Side-chain replacements in a minibinder against bacterial IF-1

Target, bacterial translation initiation factor IF-1: MVKEGVLERDGEVLEALPAGFFKVKLKDIETLIRCKKSGKMNQSHISIISGDWVKVEVNQYDMAQGRIVYRYNDYKNQQQHAVAAA

Starting binder, 73 residues: HLTVEEALRLLREELPFNPDVYEEAAREFRRLVREHRGERGGRYPTLEEFADDFFDVYMEVAERFARRARLLQ

Backbone model:
Amino acid sequence: MVKEGVLERDGEVLEALPAGFFKVKLKDIETLIRCKKSGKMNQSHISIISGDWVKVEVNQYDMAQGRIVYRYNDYKNQQQHAVAAA
Amino acid sequence: HLTVEEALRLLREELPFNPDVYEEAAREFRRLVREHRGERGGRYPTLEEFADDFFDVYMEVAERFARRARLLQ
Repeated sequence: MVKEGVLERDGEVLEALPAGFFKVKLKDIETLIRCKKSGKMNQSHISIISGDWVKVEVNQYDMAQGRIVYRYNDYKNQQQHAVAAA
Repeated sequence: HLTVEEALRLLREELPFNPDVYEEAAREFRRLVREHRGERGGRYPTLEEFADDFFDVYMEVAERFARRARLLQ
């Protein structure tokens, strides 16, 4: 269920930016946005590095920023939504 | 250490936030800090630590603006 006015997109983290932001390239749109880990991810000590795949929340009112809400451990398998690894 | 006002100024210079969303988020964040002292008591060791707290508020305000814009459709 997508929050009203918020788009969920998958993207690849390209590099770390100042103040704890990350440059993320969105998969479907090839758009680069600046993202920051959600507070929940920070509290869980989830690390993000270049090359990681993430789910971001992007607001339609401000498309230049996003909030990272999930880090994929195996994006290829998770994207396919396999019942079990092949 | 950074005060909330110093951090807001510095963060705005680093990133192209939407000015309407930013101003509302800053107002809301200042209120939260005054009422609850925030997680850091209103002072932050680094801009990154400020951004950790502030950006969640920013994104929630942006969501509220998006809902309002949709209702005007």

The site runs across the target's strands and neighbouring loops. It offers aromatic rings at F21 and Y61, positive charges at R34, K36 and R67, and negative charges at E4 and D62. The binder meets it mainly with helix 3 and the loop at positions 15 to 18. All structures and binding effects here are computed, and none is measured. Residues belong to the binder unless marked as the target's.

Design 1 is P16->V + E48->R + D56->Y. Loop residue P16 rests on target R34. In helix 3, E48 lies against target A19 and G20, while D56 pairs with target R67 and hydrogen-bonds to the backbone of target G39. This binder is predicted to engage the target less tightly than the starting design. No reliable complex emerges. Losing two acids and adding an arginine probably suits this basic patch poorly.

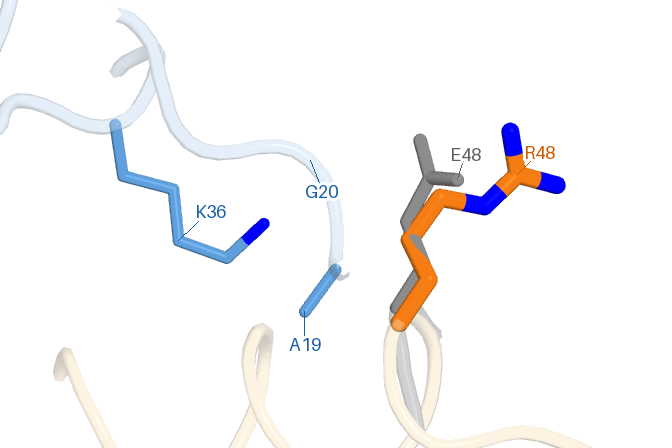
E48->R near target A19, G20 and K36, with the old side chain gray, the new one orange and target residues blue. Throughout, dashed lines are the polar contacts of just the one model drawn; a bond that most other predictions lack is treated as absent in the text.

Design 2 is L47->I + D52->Q + M59->L, all in helix 3. L47 touches target A19, D52 forms a salt bridge with target K36 and a hydrogen bond with target N42, and M59 covers target G66 and R67. In a word, the prediction is worse. The binding position becomes uncertain. Neutral glutamine cannot keep the salt bridge, which is one plausible cause.

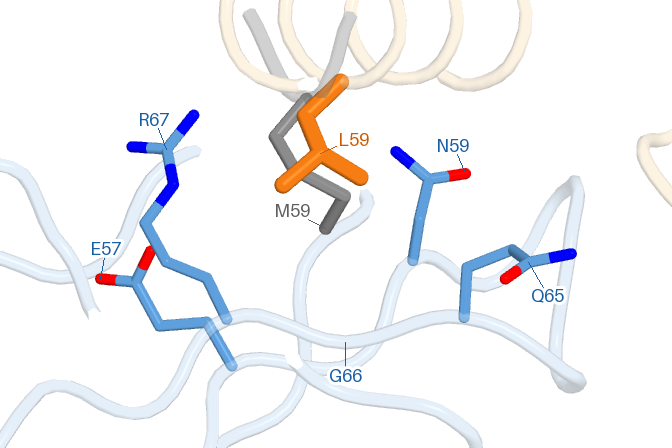
M59->L among target E57, N59, Q65, G66 and R67.

Design 3 is E48->D + A51->V + A66->G. These helix 3 residues touch target A19 and G20, target K36 and target G5, respectively. The combination is predicted to reduce affinity. Again the complex is unresolved. Valine may crowd a close contact, and glycine tends to loosen a helix.

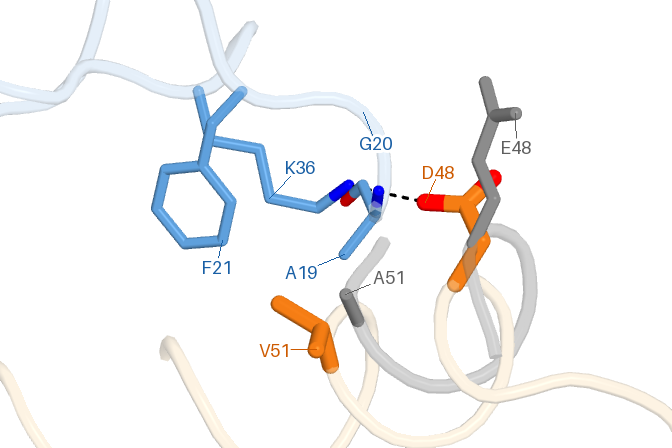
E48->D and A51->V beside target A19, G20, F21 and K36.

Design 4 is V21->I + E63->M + A69->L. V21 in helix 2 and A69 in helix 3 both touch target Y61, and E63 meets target K3 and V6. The modelled binder engages about as tightly as the starting design, which stays in place. I21 and L69 still touch target Y61, while M63 keeps only target V6. This edge seems to tolerate larger hydrophobic groups without rewarding them.

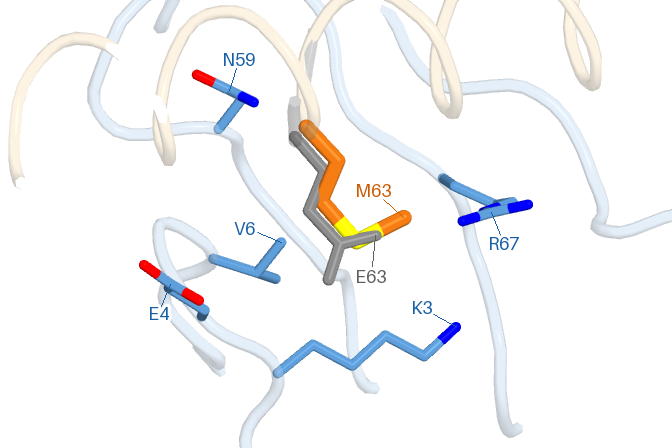
E63->M near target K3, E4, V6, N59 and R67.

Design 5 is L15->V + F55->Y + D56->E. Loop residue L15 lies on target F21 and R34. F55, midway along helix 3, spans target F21, K36 and Q65 to R67, and D56 links target G39 and R67. The computed verdict is better, and this becomes the working design. V15 and E56 keep their partners, Y55 adds hydrogen bonds to target Q65 and the target G66 backbone, and F17 leaves target Q65. The new bonds or glutamate's longer reach could help, but their shares cannot be separated.

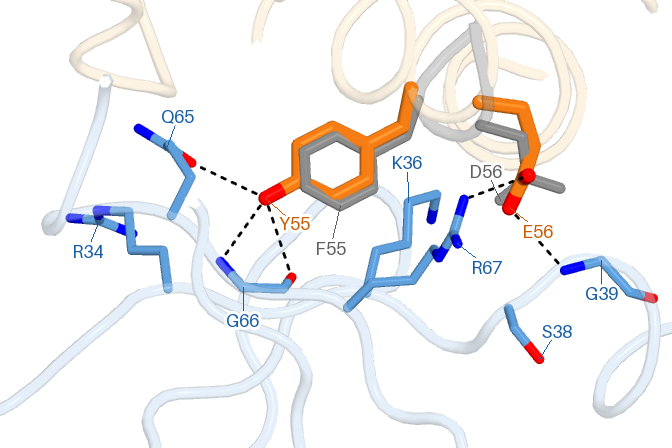
F55->Y and D56->E with target R34, K36, S38, G39 and Q65 to R67.

Design 6 is A51->W + Y55->A. Both residues lie against target F21 and K36, and Y55 also bonds to target Q65 and G66. The expected effect is a large drop in affinity. No dependable arrangement is found. Alanine probably leaves a central hollow, and a tryptophan one turn away may collide with the target instead of filling it.

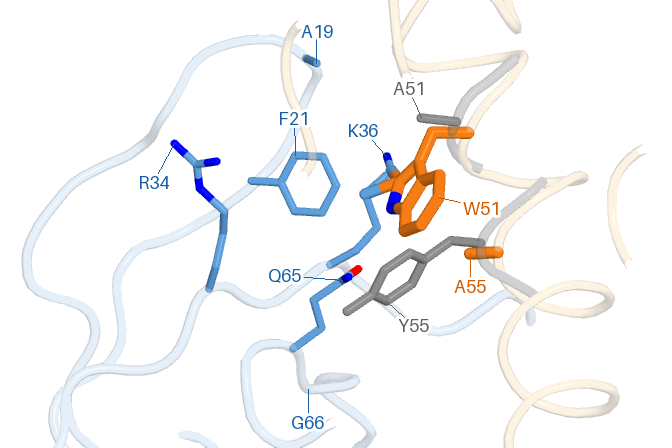
Y55->A and A51->W near target A19, F21, R34, K36, Q65 and G66.

Design 7 is Y55->D + E56->T, replacing the central ring and the acid that holds target G39 and R67. This binder is predicted to engage far less tightly than the working design. Its placement is uncertain. Even between basic target residues, an aspartate is unlikely to substitute for a ring's packing, and threonine gives up the salt bridge.

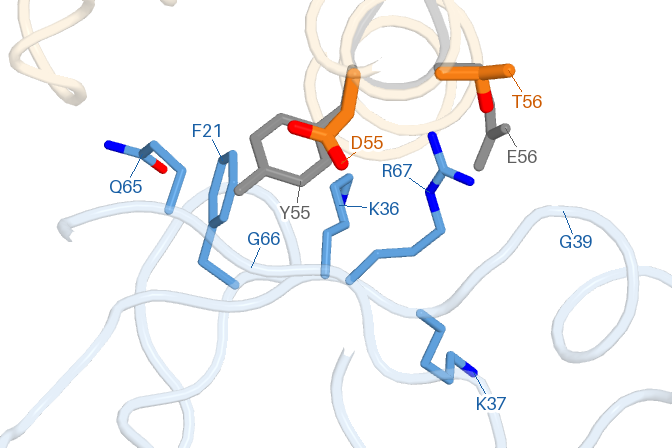
Y55->D and E56->T with target F21, K36, K37, G39 and Q65 to R67.

Design 8 is L11->K + F65->K. L11 in helix 1 only grazes target A19 and F21, while F65 in helix 3 rests on target Y61. The prediction, put briefly, is much worse. There is no trustworthy complex. Two lysines put charge where hydrophobic side chains sat, possibly disturbing the binder's own packing as well as the interface.

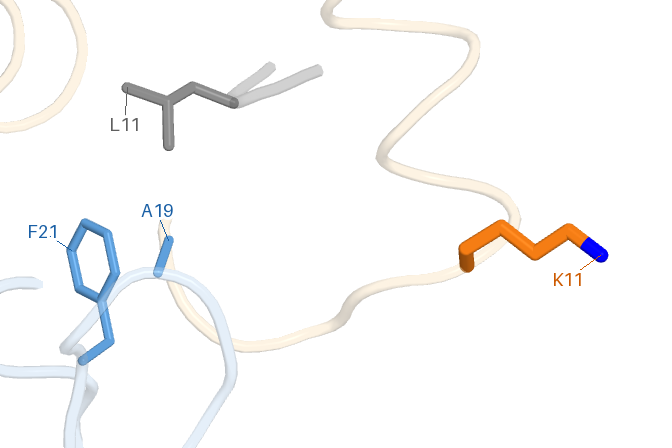
L11->K near target A19 and F21, with the variant overlaid on the working design's pose.

Design 9 is M59->S + R67->F. In the working design, M59 brushes target E57, N59, Q65 and R67, and the binder's R67 pairs with target E4. The pair is computed to lower affinity. S59 only skims target R67, F67 finds no lasting partner, and Y55 touches target Q65 without its hydrogen bond. The lost charge pair and thinner coverage are likely costs.

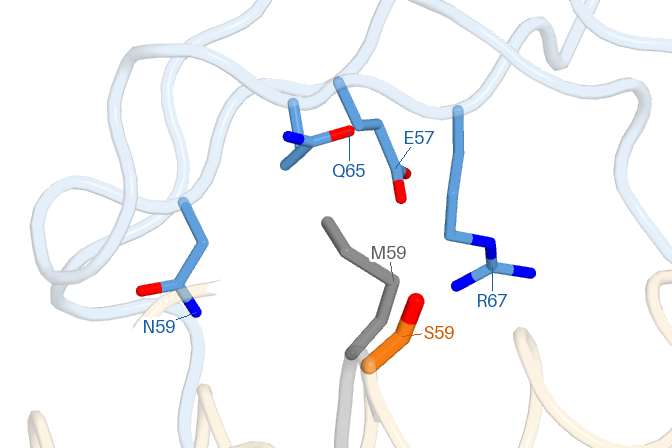
M59->S beside target E57, N59, Q65 and R67.

Design 10 is D20->E + A62->V. D20 in helix 2 is just within reach of target Y61, and A62 in helix 3 touches target N59. The binder is predicted to engage more tightly than the working design and takes its place. E20 remains marginal, but V62 reaches target N59, Y61 and D62, suggesting that it fills spare room. Elsewhere, E63 gains a hydrogen bond to the target E4 backbone and M59 settles on target R67, while Y55 loses its bond to target Q65.

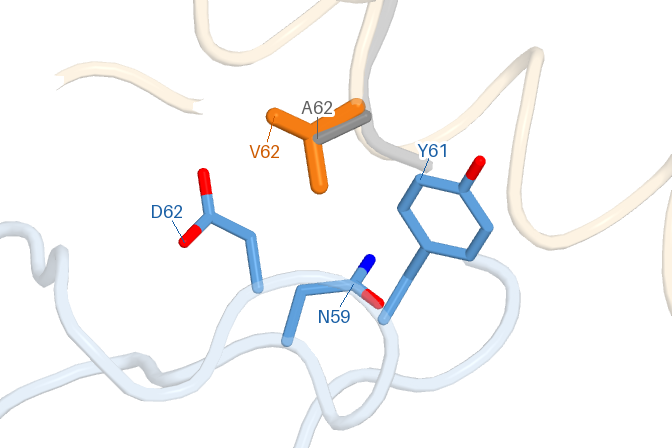
A62->V against target N59, Y61 and D62.

Design 11 is L11->F + D52->E + R68->L. L11 skims target A19 and F21, D52 pairs with target K36, and R68 in helix 3 grazes target Y61. The modelled result is far worse. F11 does pack against target F21, but E52 loses the salt bridge, L68 has no stable contact, and E14 leaves target P18. Keeping the charge at 52 appears insufficient when the acid's length changes.

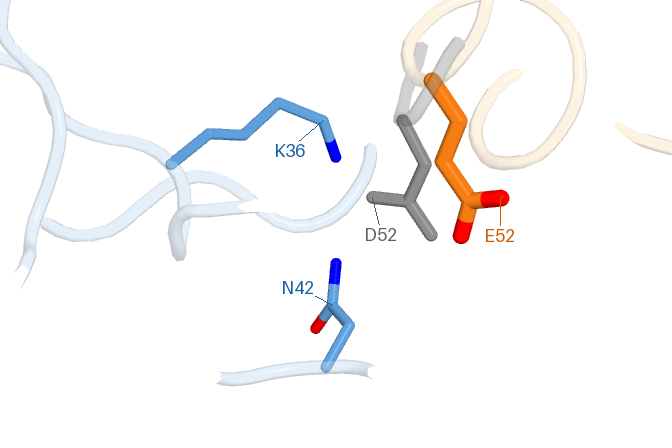
D52->E near target K36 and N42.

Design 12 is L11->S + E56->R + E63->K. L11 lies at the fringe of target A19 and F21, E56 holds target G39 and R67, and E63 meets target K3 and E4. Predicted affinity falls sharply. The complex cannot be placed reliably. Both charge reversals face basic target residues, so repulsion is likely, and serine may also weaken the binder's packing.

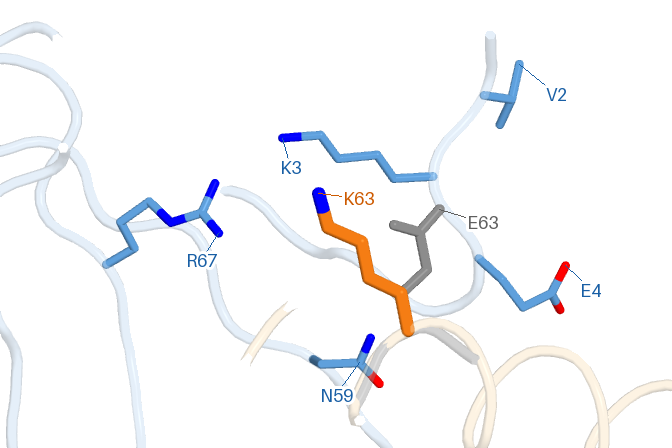
E63->K near target V2, K3, E4, N59 and R67, with the variant overlaid on the working design's pose.

Design 13 is T3->S + V62->A. T3, in a loop near the binder's start, has no persistent target contact, whereas V62 touches target N59, Y61 and D62. The binder is expected to engage less tightly than the working design. A62 retains only target N59, and new hydrogen bonds from E20 and Y55 apparently do not compensate. With S3 also out of contact, the smaller side chain at 62 is the likelier cause.

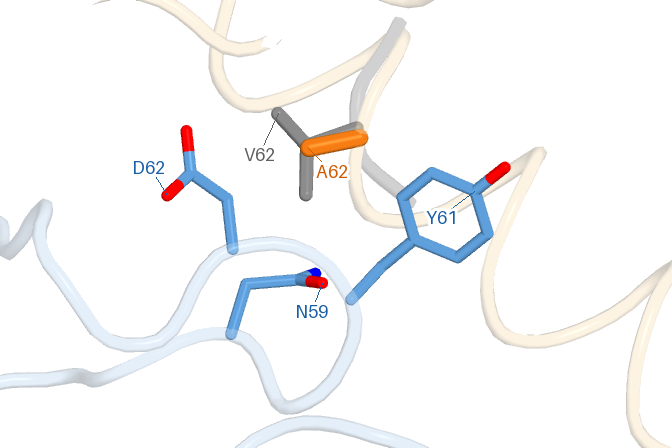
V62->A beside target N59, Y61 and D62.

Design 14 is L47->A + E56->D + R70->K. L47 rests on target A19, E56 links target G39 and R67, and R70, late in helix 3, both packs and pairs with target E4. The one-word prediction is worse. D56 and K70 keep their salt bridges, but the bond to target G39 and the packing on target E4 disappear, and A47 scarcely reaches target A19. The shorter side chains seem to give a looser fit.

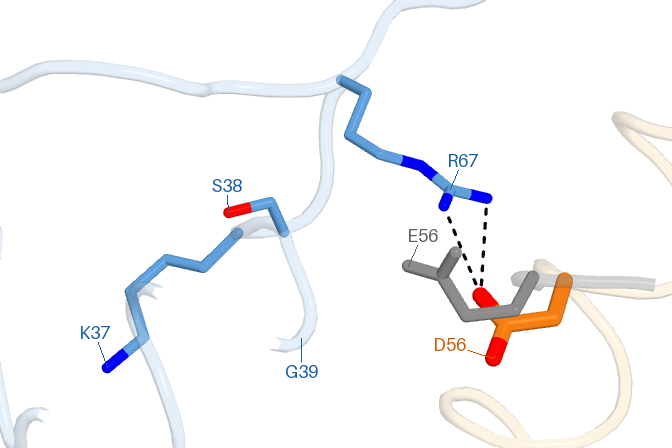
E56->D with target K37, S38, G39 and R67.

Design 15 is P16->Y + V62->L. P16 touches target R34 and bonds through its backbone to target Q65, and V62 sits against target N59, Y61 and D62. This pair reduces computed affinity. Y16 keeps the backbone bond but leaves target R34. L62 keeps the same partners, though A66 loses target E4. Leucine may be too bulky, or the loop may miss proline's rigidity.

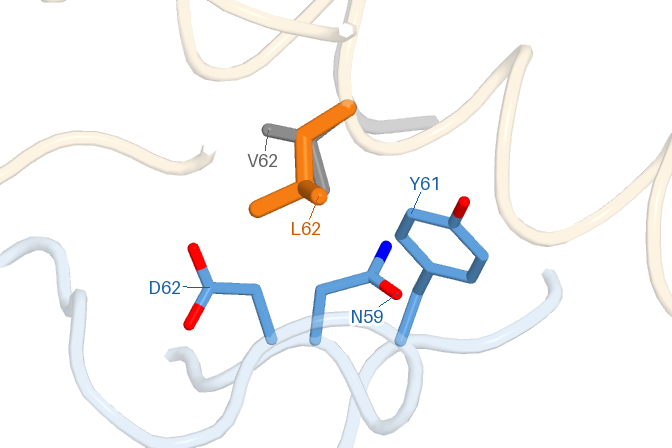
V62->L against target N59, Y61 and D62.

Design 16 is N18->L + Y55->F. Loop residue N18 now only brushes target Y61 and D62, while Y55 lies on target F21, K36 and G66 and bonds to the last one's backbone. The binder is predicted to engage more tightly and becomes the working design. L18 packs against target Y61 and D62, and F55 extends to target Q65 and R67, although Y58 slips off target Q65. Broader nonpolar contact probably helps, and the tyrosine hydroxyl appears dispensable.

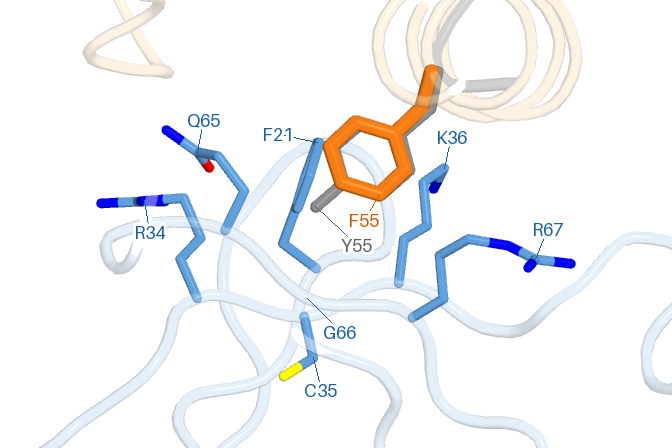
Y55->F among target F21, R34, C35, K36 and Q65 to R67.

Design 17 is E14->I + E60->D + F65->M. E14 in helix 1 touches target P18 and pairs with target R34, E60 in helix 3 has no regular partner, and F65 rests on target Y61. The computed outcome is worse. I14 keeps target P18 without the salt bridge, M65 still touches target Y61, and E63 and A66 lose packing on target E4. Either the missing charge or a shift in helix 3 could be responsible.

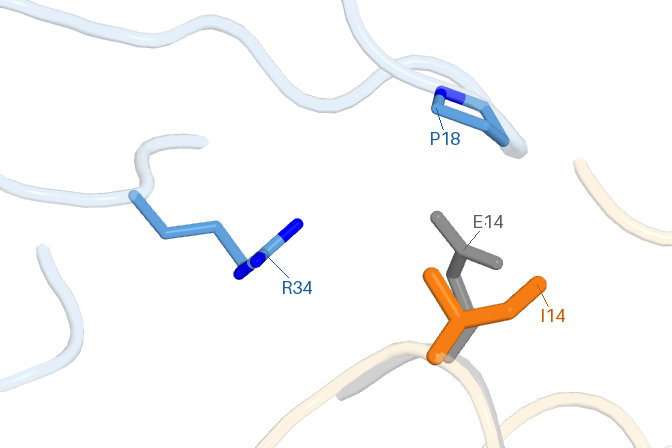
E14->I near target P18 and R34.

Design 18 is E60->D + F65->M, changing the same free acid and the ring on target Y61 while retaining E14. This too is predicted to reduce affinity, so the pair is costly by itself. M65 stays on target Y61 and D60 stays clear, but F55 loses target R67, and E56 and E63 lose their bonds to the target backbone. Losing the rigid ring, or adding helix-unfriendly aspartate, may unsettle helix 3.

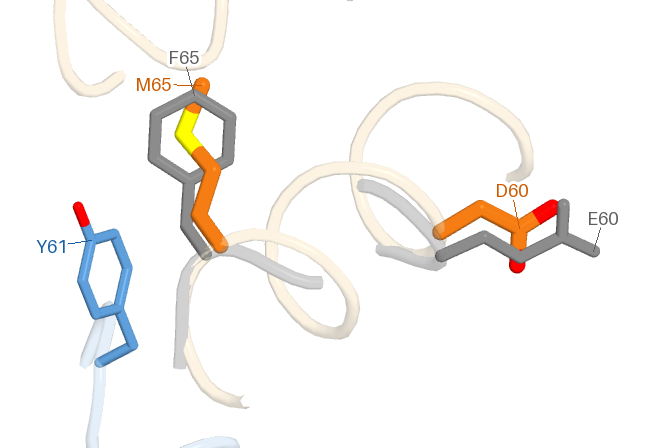
F65->M and E60->D with target Y61.

Design 19 is E14->I + G38->L. E14 contacts target P18 and R34, and loop residue G38 makes no lasting target contact. The modelled binder engages about as tightly as the working design, which is retained. I14 keeps target P18 and L38 stays out of contact. The salt bridge to target R34 therefore looks expendable, unless L38 offsets its loss.

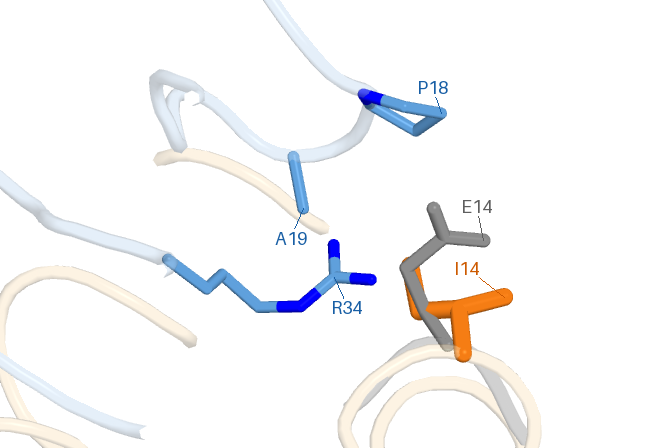
E14->I beside target P18, A19 and R34.

The best overall is design 16, carrying L15->V + N18->L + D20->E + D56->E + A62->V, with position 55 back at phenylalanine. It is predicted to bind far better than the starting design, with a confidently modelled interface.

Final binder: HLTVEEALRLLREEVPFLPEVYEEAAREFRRLVREHRGERGGRYPTLEEFADDFFEVYMEVVERFARRARLLQ

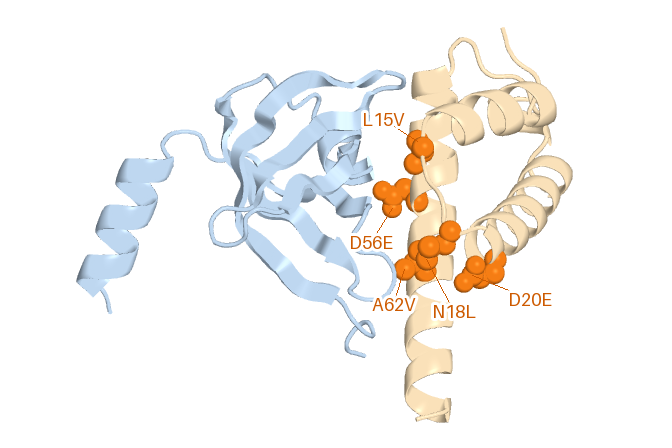
The final complex, with the target pale blue, the binder pale orange and side chains that differ from the start as orange spheres.

The predictions favor an aromatic ring at binder position 55, spread over target F21, K36 and Q65 to R67, with an acid on each side: aspartate at 52 for target K36, and glutamate at 56 for target R67 and the target G39 backbone. Around target Y61 they favor hydrophobic side chains of fitting size, namely leucine at 18, valine at 62 and phenylalanine at 65. The better designs also keep arginines at 67 and 70 near target E4, a small residue at 51, methionine at 59, leucines at 11 and 47, and proline at 16. Positions 14, 21 and 69 look more forgiving.

The predictions disfavor removing the central ring, adding bulk at 51, putting positive charge opposite the target's basic residues, and replacing hydrophobic supports with polar groups. Because the replacements were made in groups, these preferences are firmer as a pattern than at any single position.